The target is peptidyl-prolyl cis-trans isomerase H from *Neurospora crassa*, and the binder is a 64-residue minibinder.

Target sequence: MAPTVLPASGNPLVFFDITLGGEPLGRITFELFKDVVPRTAENFRQFCTGESKNNLGRPQGYKGSKFHRIIPNFMCQGGDFLNGDGTGSTCIYGTKSFADENFLLKHDTPGLLSMANAGPNTNGSQFFITTVPTPFLDGKHVVFGKVVDGMDVVKKMENTKTGYRGKDVPNLDVVIAQCGEM
Starting binder sequence: MEERIRQIQEEVERDPSLENLEYAFNILDFIRDQYPGSDDPALMRRIESLMRELAEMIERKERQ

Everything below, structures and outcomes alike, comes out of computational models; no one has yet checked any of these effects at the bench.

The first design makes the substitution Q34T in the starting binder. Gln34 sits near the end of the binder's second helix, where its side chain hydrogen-bonds to the backbone of the target's Asn117. It also lies against the target's His141 and shares a backbone-backbone hydrogen bond with Gly119. Q34T is predicted to weaken binding, so the starting binder remains the best design so far. Thr34 keeps the Gly119 and His141 contacts but loses the hydrogen bond to Asn117, and the binder's Tyr35 loses its own hydrogen bond to His141. New contacts appear elsewhere, including a salt bridge between the binder's Asp29 and the target's Arg69, yet they don't seem to compensate. A likely reason is that threonine is shorter than glutamine and has no amide.

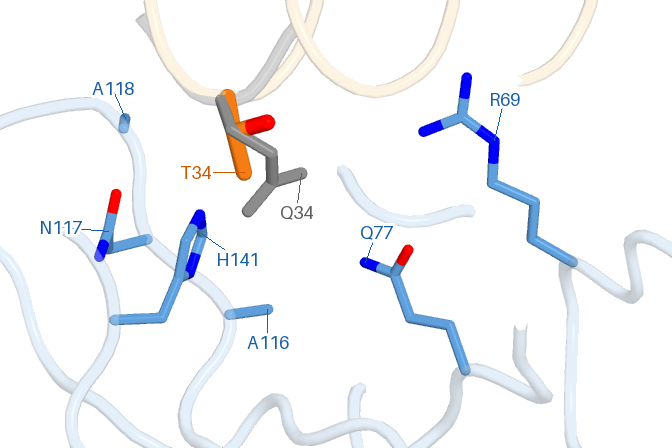
Close-up of Q34T, with the old side chain in gray, the new one in orange and target residues, including Asn117, Ala118 and His141, in blue. The close-ups each come from a single predicted structure, whose polar contacts are dashed; only those that persist from model to model count as bonds in the text.

Next comes R4E, again on the starting binder. Arg4 is in the first helix, and its side chain rests on the target's Phe136. The substitution is computed to be strongly unfavorable, and the starting binder stays in place. With Glu4 the model no longer settles on a reliable placement for the binder, so there are no new contacts to interpret. The swap replaces a long, positively charged side chain with a shorter, negative one. Losing the cover over Phe136, the change of charge, or both could be responsible.

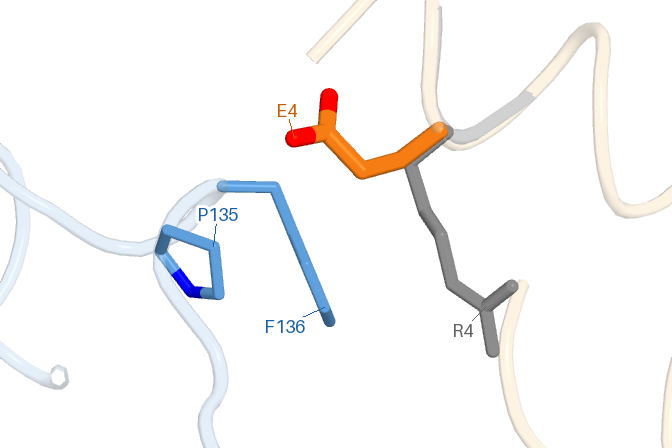
Close-up of R4E, with the variant laid onto the earlier design's pose near the target's Pro135 and Phe136.

The next design carries P36W. Pro36 lies in the loop just after the second helix and touches the target's Ala118. The substitution is predicted to be deleterious, and the best design so far is still the starting binder. Here too the model gives no trustworthy placement, so what Trp36 would touch is unknown. Tryptophan is far larger than proline, and a plausible reading is that this spot beside a small alanine has little room for the extra bulk.

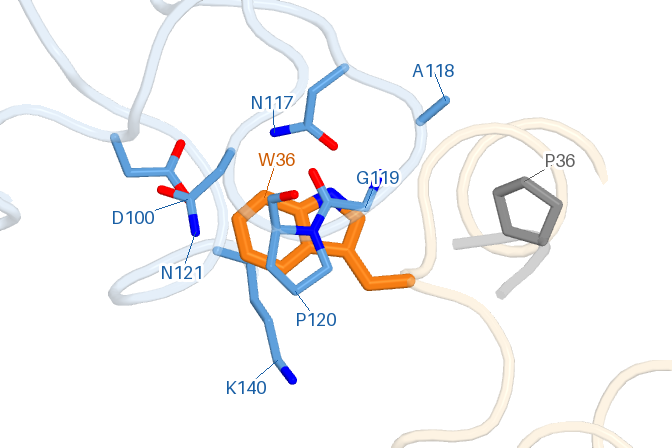
Close-up of P36W, with the variant laid onto the earlier design's pose and target residues including Asn117, Ala118, Gly119 and Lys140 drawn.

F25Y is a gentle change, adding one hydroxyl to an aromatic ring. Phe25 is in the second helix, and its only target contact is with Lys167. The substitution is predicted to be neutral, and the starting binder is kept. Tyr25 touches Lys167 just as Phe25 does. The ring is retained, and the added hydroxyl makes no new contact, which fits the lack of any clear effect.

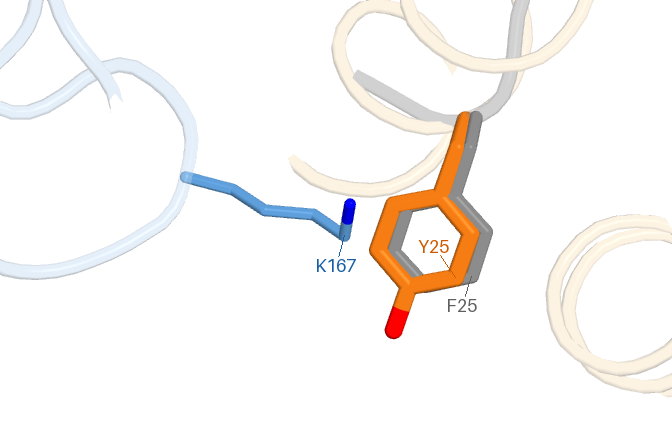
Close-up of F25Y beside the target's Lys167.

Two positions along the same helix, I27V trims a hydrophobic side chain by one carbon. Ile27 sits against the target's Phe74. The modelled interaction gets stronger, and the binder with I27V becomes the best design so far. Val27 still contacts Phe74, and no other contact changes. The side chain stays greasy, as suits an aromatic neighbor, but the contacts alone don't explain why valine comes out ahead.

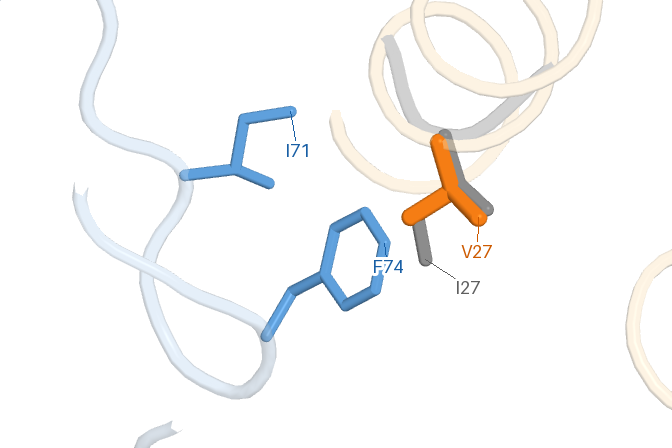
Close-up of I27V, with the target's Ile71 and Phe74 drawn.

I8L is made on top of I27V. Ile8 belongs to the first helix and has no lasting contact with the target. The substitution is predicted to be beneficial, and it is carried forward with I27V. Leu8 doesn't reach the target either, so the interface offers no explanation. Leucine and isoleucine are the same size and equally nonpolar, differing only in where they branch; an indirect effect through the binder's own fold is possible, but nothing here demonstrates it.

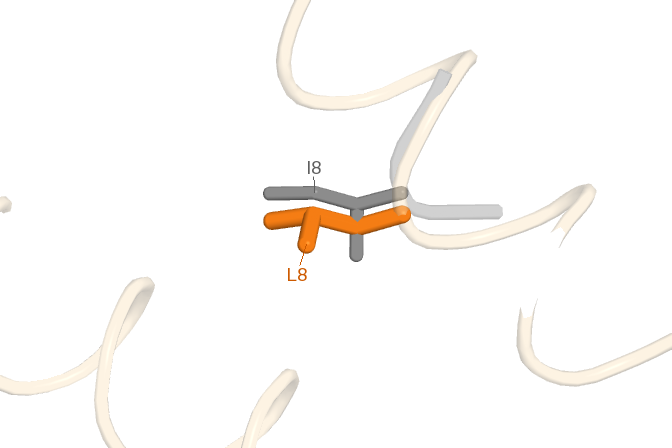
Close-up of I8L, where no target residue is close enough to be drawn.

N26S goes into the binder that already has I27V and I8L. Asn26, in the second helix, touches the target's Ile71 and Asp168. The substitution is predicted to strengthen binding, and the new best design so far holds I8L, N26S and I27V together. Ser26 keeps its contact with Ile71 and now hydrogen-bonds to both Lys167 and Asp168. Serine is small and polar, so it may fit closely here while giving these two charged residues a hydrogen-bonding partner.

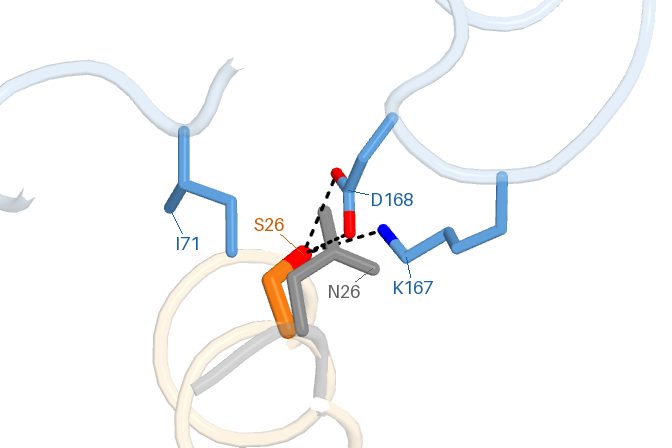
Close-up of N26S, with the target's Ile71, Lys167 and Asp168 drawn.

The next design takes that binder and adds F30E. Phe30, in the middle of the second helix, has the broadest set of contacts in the interface: the target's Arg69, Phe74, Met75, Phe128 and Leu137. F30E is predicted to be severely damaging and is dropped. The model can't place this variant with any confidence, so Glu30 has no contacts worth reading. Most of the residues around this position are hydrophobic, and a charged carboxylate is a poor replacement for a ring among them.

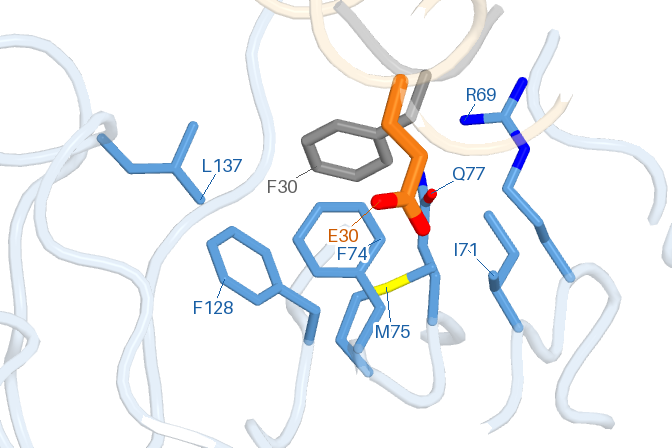
Close-up of F30E, with the variant laid onto the earlier design's pose among target residues including Arg69, Phe74, Met75, Phe128 and Leu137.

F30W tests the same position with a larger aromatic. The starting point is again Phe30 and its five contacts. This substitution is predicted to be tolerated, with no clear gain or loss, so Phe30 stays. Trp30 retains all five contacts, adds Ile71 and His141, and hydrogen-bonds to the target's Gln77. The longer list of contacts doesn't translate into a better prediction. What the two side chains share is a large, nonpolar aromatic surface, which may be what counts here.

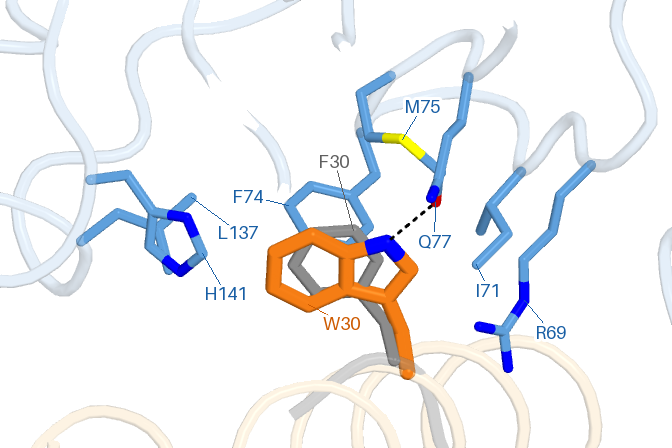
Close-up of F30W, with target residues including Arg69, Phe74, Met75, Gln77 and His141 drawn.

Back at position 25, F25D swaps the ring resting on Lys167 for a small acid. The outcome is computed to be neither favorable nor unfavorable, and the best design so far is unchanged. Asp25 still touches Lys167 and now forms a salt bridge with it, as opposite charges should. The neighboring Glu22 of the binder also forms a salt bridge with Lys167, along with a hydrogen bond from its own backbone. The charge pairing may simply offset what is lost with the ring.

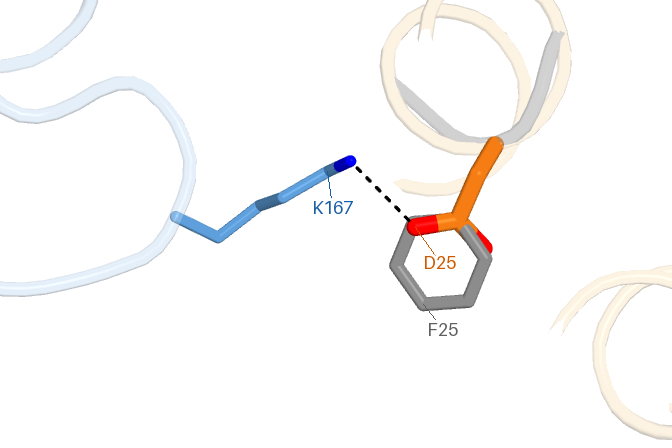
Close-up of F25D beside the target's Lys167.

Q34T returns, this time in the binder carrying I8L, N26S and I27V. Gln34 has the same contacts as before: a side-chain hydrogen bond to the backbone of Asn117, a backbone-backbone one with Gly119, and contact with His141. In this setting the substitution is predicted to be roughly neutral, and Gln34 is retained. Thr34 touches only His141, having lost both hydrogen bonds. Phe30 now reaches His141 and Pro36 reaches Gly119, while Met1 lets go of Lys140. The same change looked harmful in the starting binder, so its predicted cost depends on the rest of the sequence; the contacts don't show why.

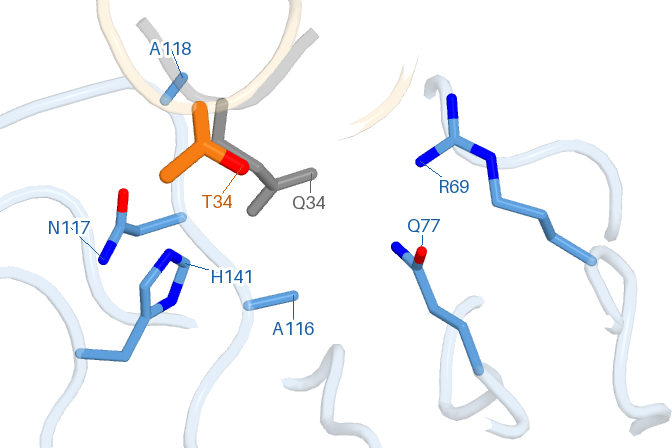
Close-up of Q34T in the binder carrying I8L, N26S and I27V, with target residues including Asn117, Ala118 and His141 drawn.

Q34N keeps the amide of Gln34 but shortens the side chain by one carbon. The residue it replaces makes the contacts just described with Asn117, Gly119 and His141. Binding is predicted to stay about the same, and the best design so far stands. Asn34 preserves both hydrogen bonds and the His141 contact, and also touches Asn117, while the binder's Tyr35 gains contact with Gly119. Retaining the amide probably explains why so much of the pattern survives.

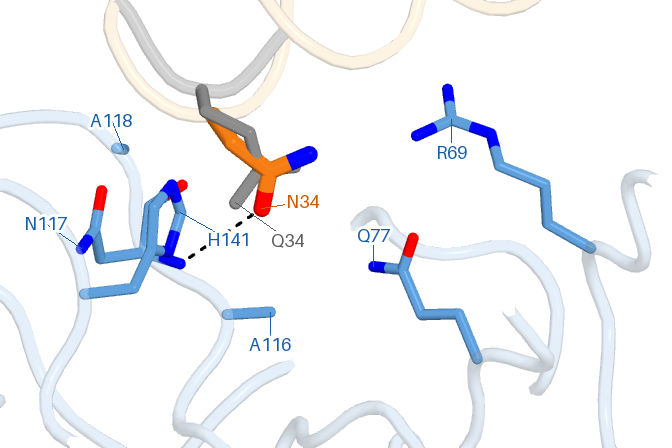
Close-up of Q34N, with target residues including Asn117, Ala118 and His141 drawn.

F30L asks whether a nonpolar side chain without a ring can stand in for Phe30, which contacts Arg69, Phe74, Met75, Phe128 and Leu137. The modelled interaction gets much weaker, and the substitution is not kept. As with F30E, the binder's placement becomes unreliable, so no contacts can be assigned to Leu30. Leucine is hydrophobic but smaller and not aromatic. Alongside the tryptophan result, this suggests that greasiness alone isn't enough here.

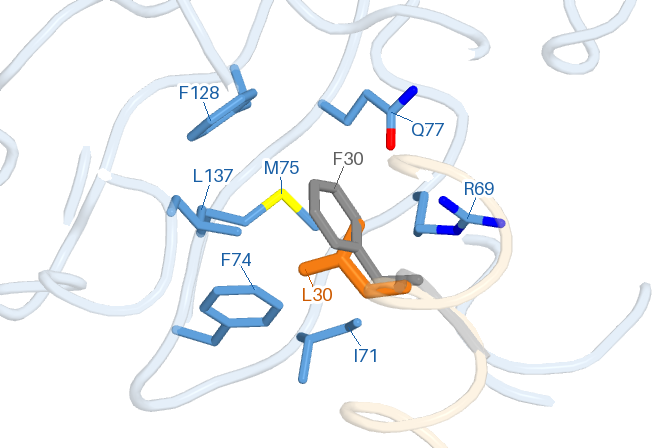
Close-up of F30L, with the variant laid onto the earlier design's pose among target residues including Arg69, Phe74, Met75, Phe128 and Leu137.

D29E lengthens an acid in the second helix. Asp29 lies close to the target's Asp168, a pairing of like charges that ought to be mildly unwelcome. The substitution is predicted to be neutral, and Asp29 remains. Glu29 has the same negative charge and the same acidic neighbor, so the electrostatic situation is essentially unaltered.

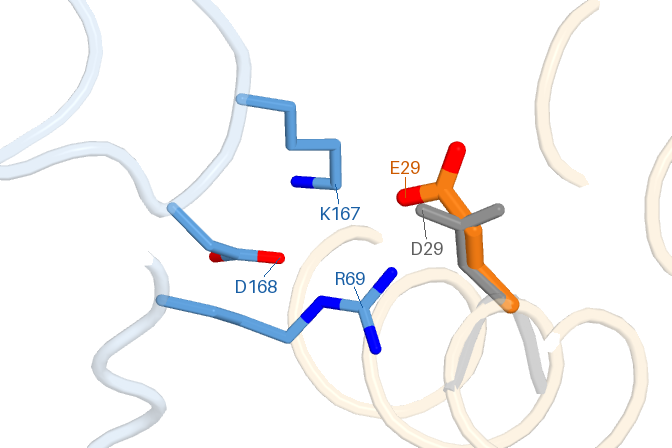
Close-up of D29E, with the target's Arg69, Lys167 and Asp168 drawn.

D29S removes that charge altogether, replacing the Asp29 that sits near Asp168 with a small, neutral side chain. This too is predicted to be tolerated without a clear change, and Asp29 is kept. Ser29 no longer puts a negative charge beside Asp168, but it has only marginal contact with the target's Arg69. Relieving the repulsion apparently brings little, perhaps because serine offers almost nothing in its place.

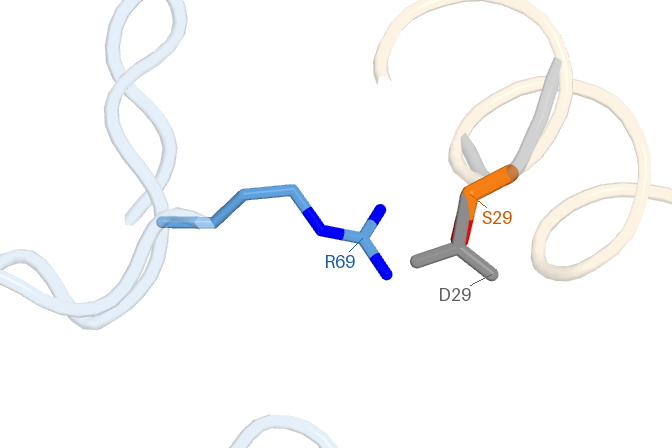
Close-up of D29S near the target's Arg69.

The best design overall is therefore the starting binder with I8L, N26S and I27V, and it is predicted to be far better than the start.

Final binder sequence: MEERIRQLQEEVERDPSLENLEYAFSVLDFIRDQYPGSDDPALMRRIESLMRELAEMIERKERQ

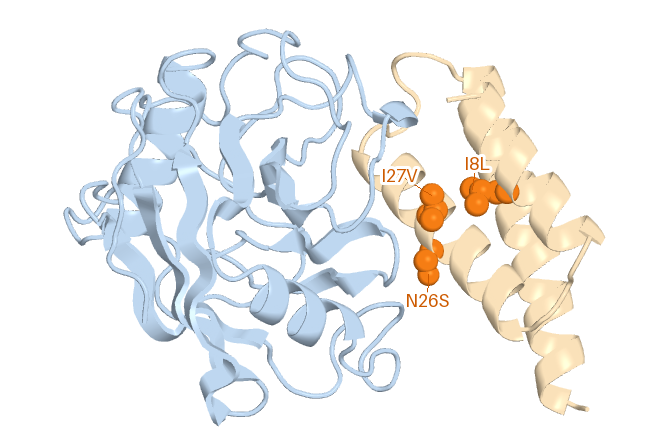
The whole final complex, with the target in pale blue, the binder in pale orange and the side chains that differ from the start shown as orange spheres.

Taken together, the predictions favor a binder whose second helix carries most of the interface. Position 30 is the most demanding: it wants a large aromatic, Phe or Trp, among Arg69, Phe74, Met75, Phe128 and Leu137, and both an acid and the smaller leucine are to be avoided. Position 27 suits a compact, branched hydrophobic against Phe74, with valine preferred over isoleucine. Position 26 favors a small hydroxyl side chain that can hydrogen-bond to Lys167 and Asp168.

At position 34, an amide preserves the hydrogen bond to Asn117's backbone; threonine loses it, at a predicted cost that varies with the rest of the binder. Positions 25 and 29 are forgiving: next to Lys167 an aromatic or an acid will do, and near Asp168 neither keeping nor removing the negative charge matters much. In the first helix, keep Arg4 over Phe136 and avoid glutamate there. In the loop, keep Pro36 beside Ala118 rather than a bulky tryptophan. Leu8 is also favored, though it makes no lasting contact with the target, so the reason for its benefit remains open.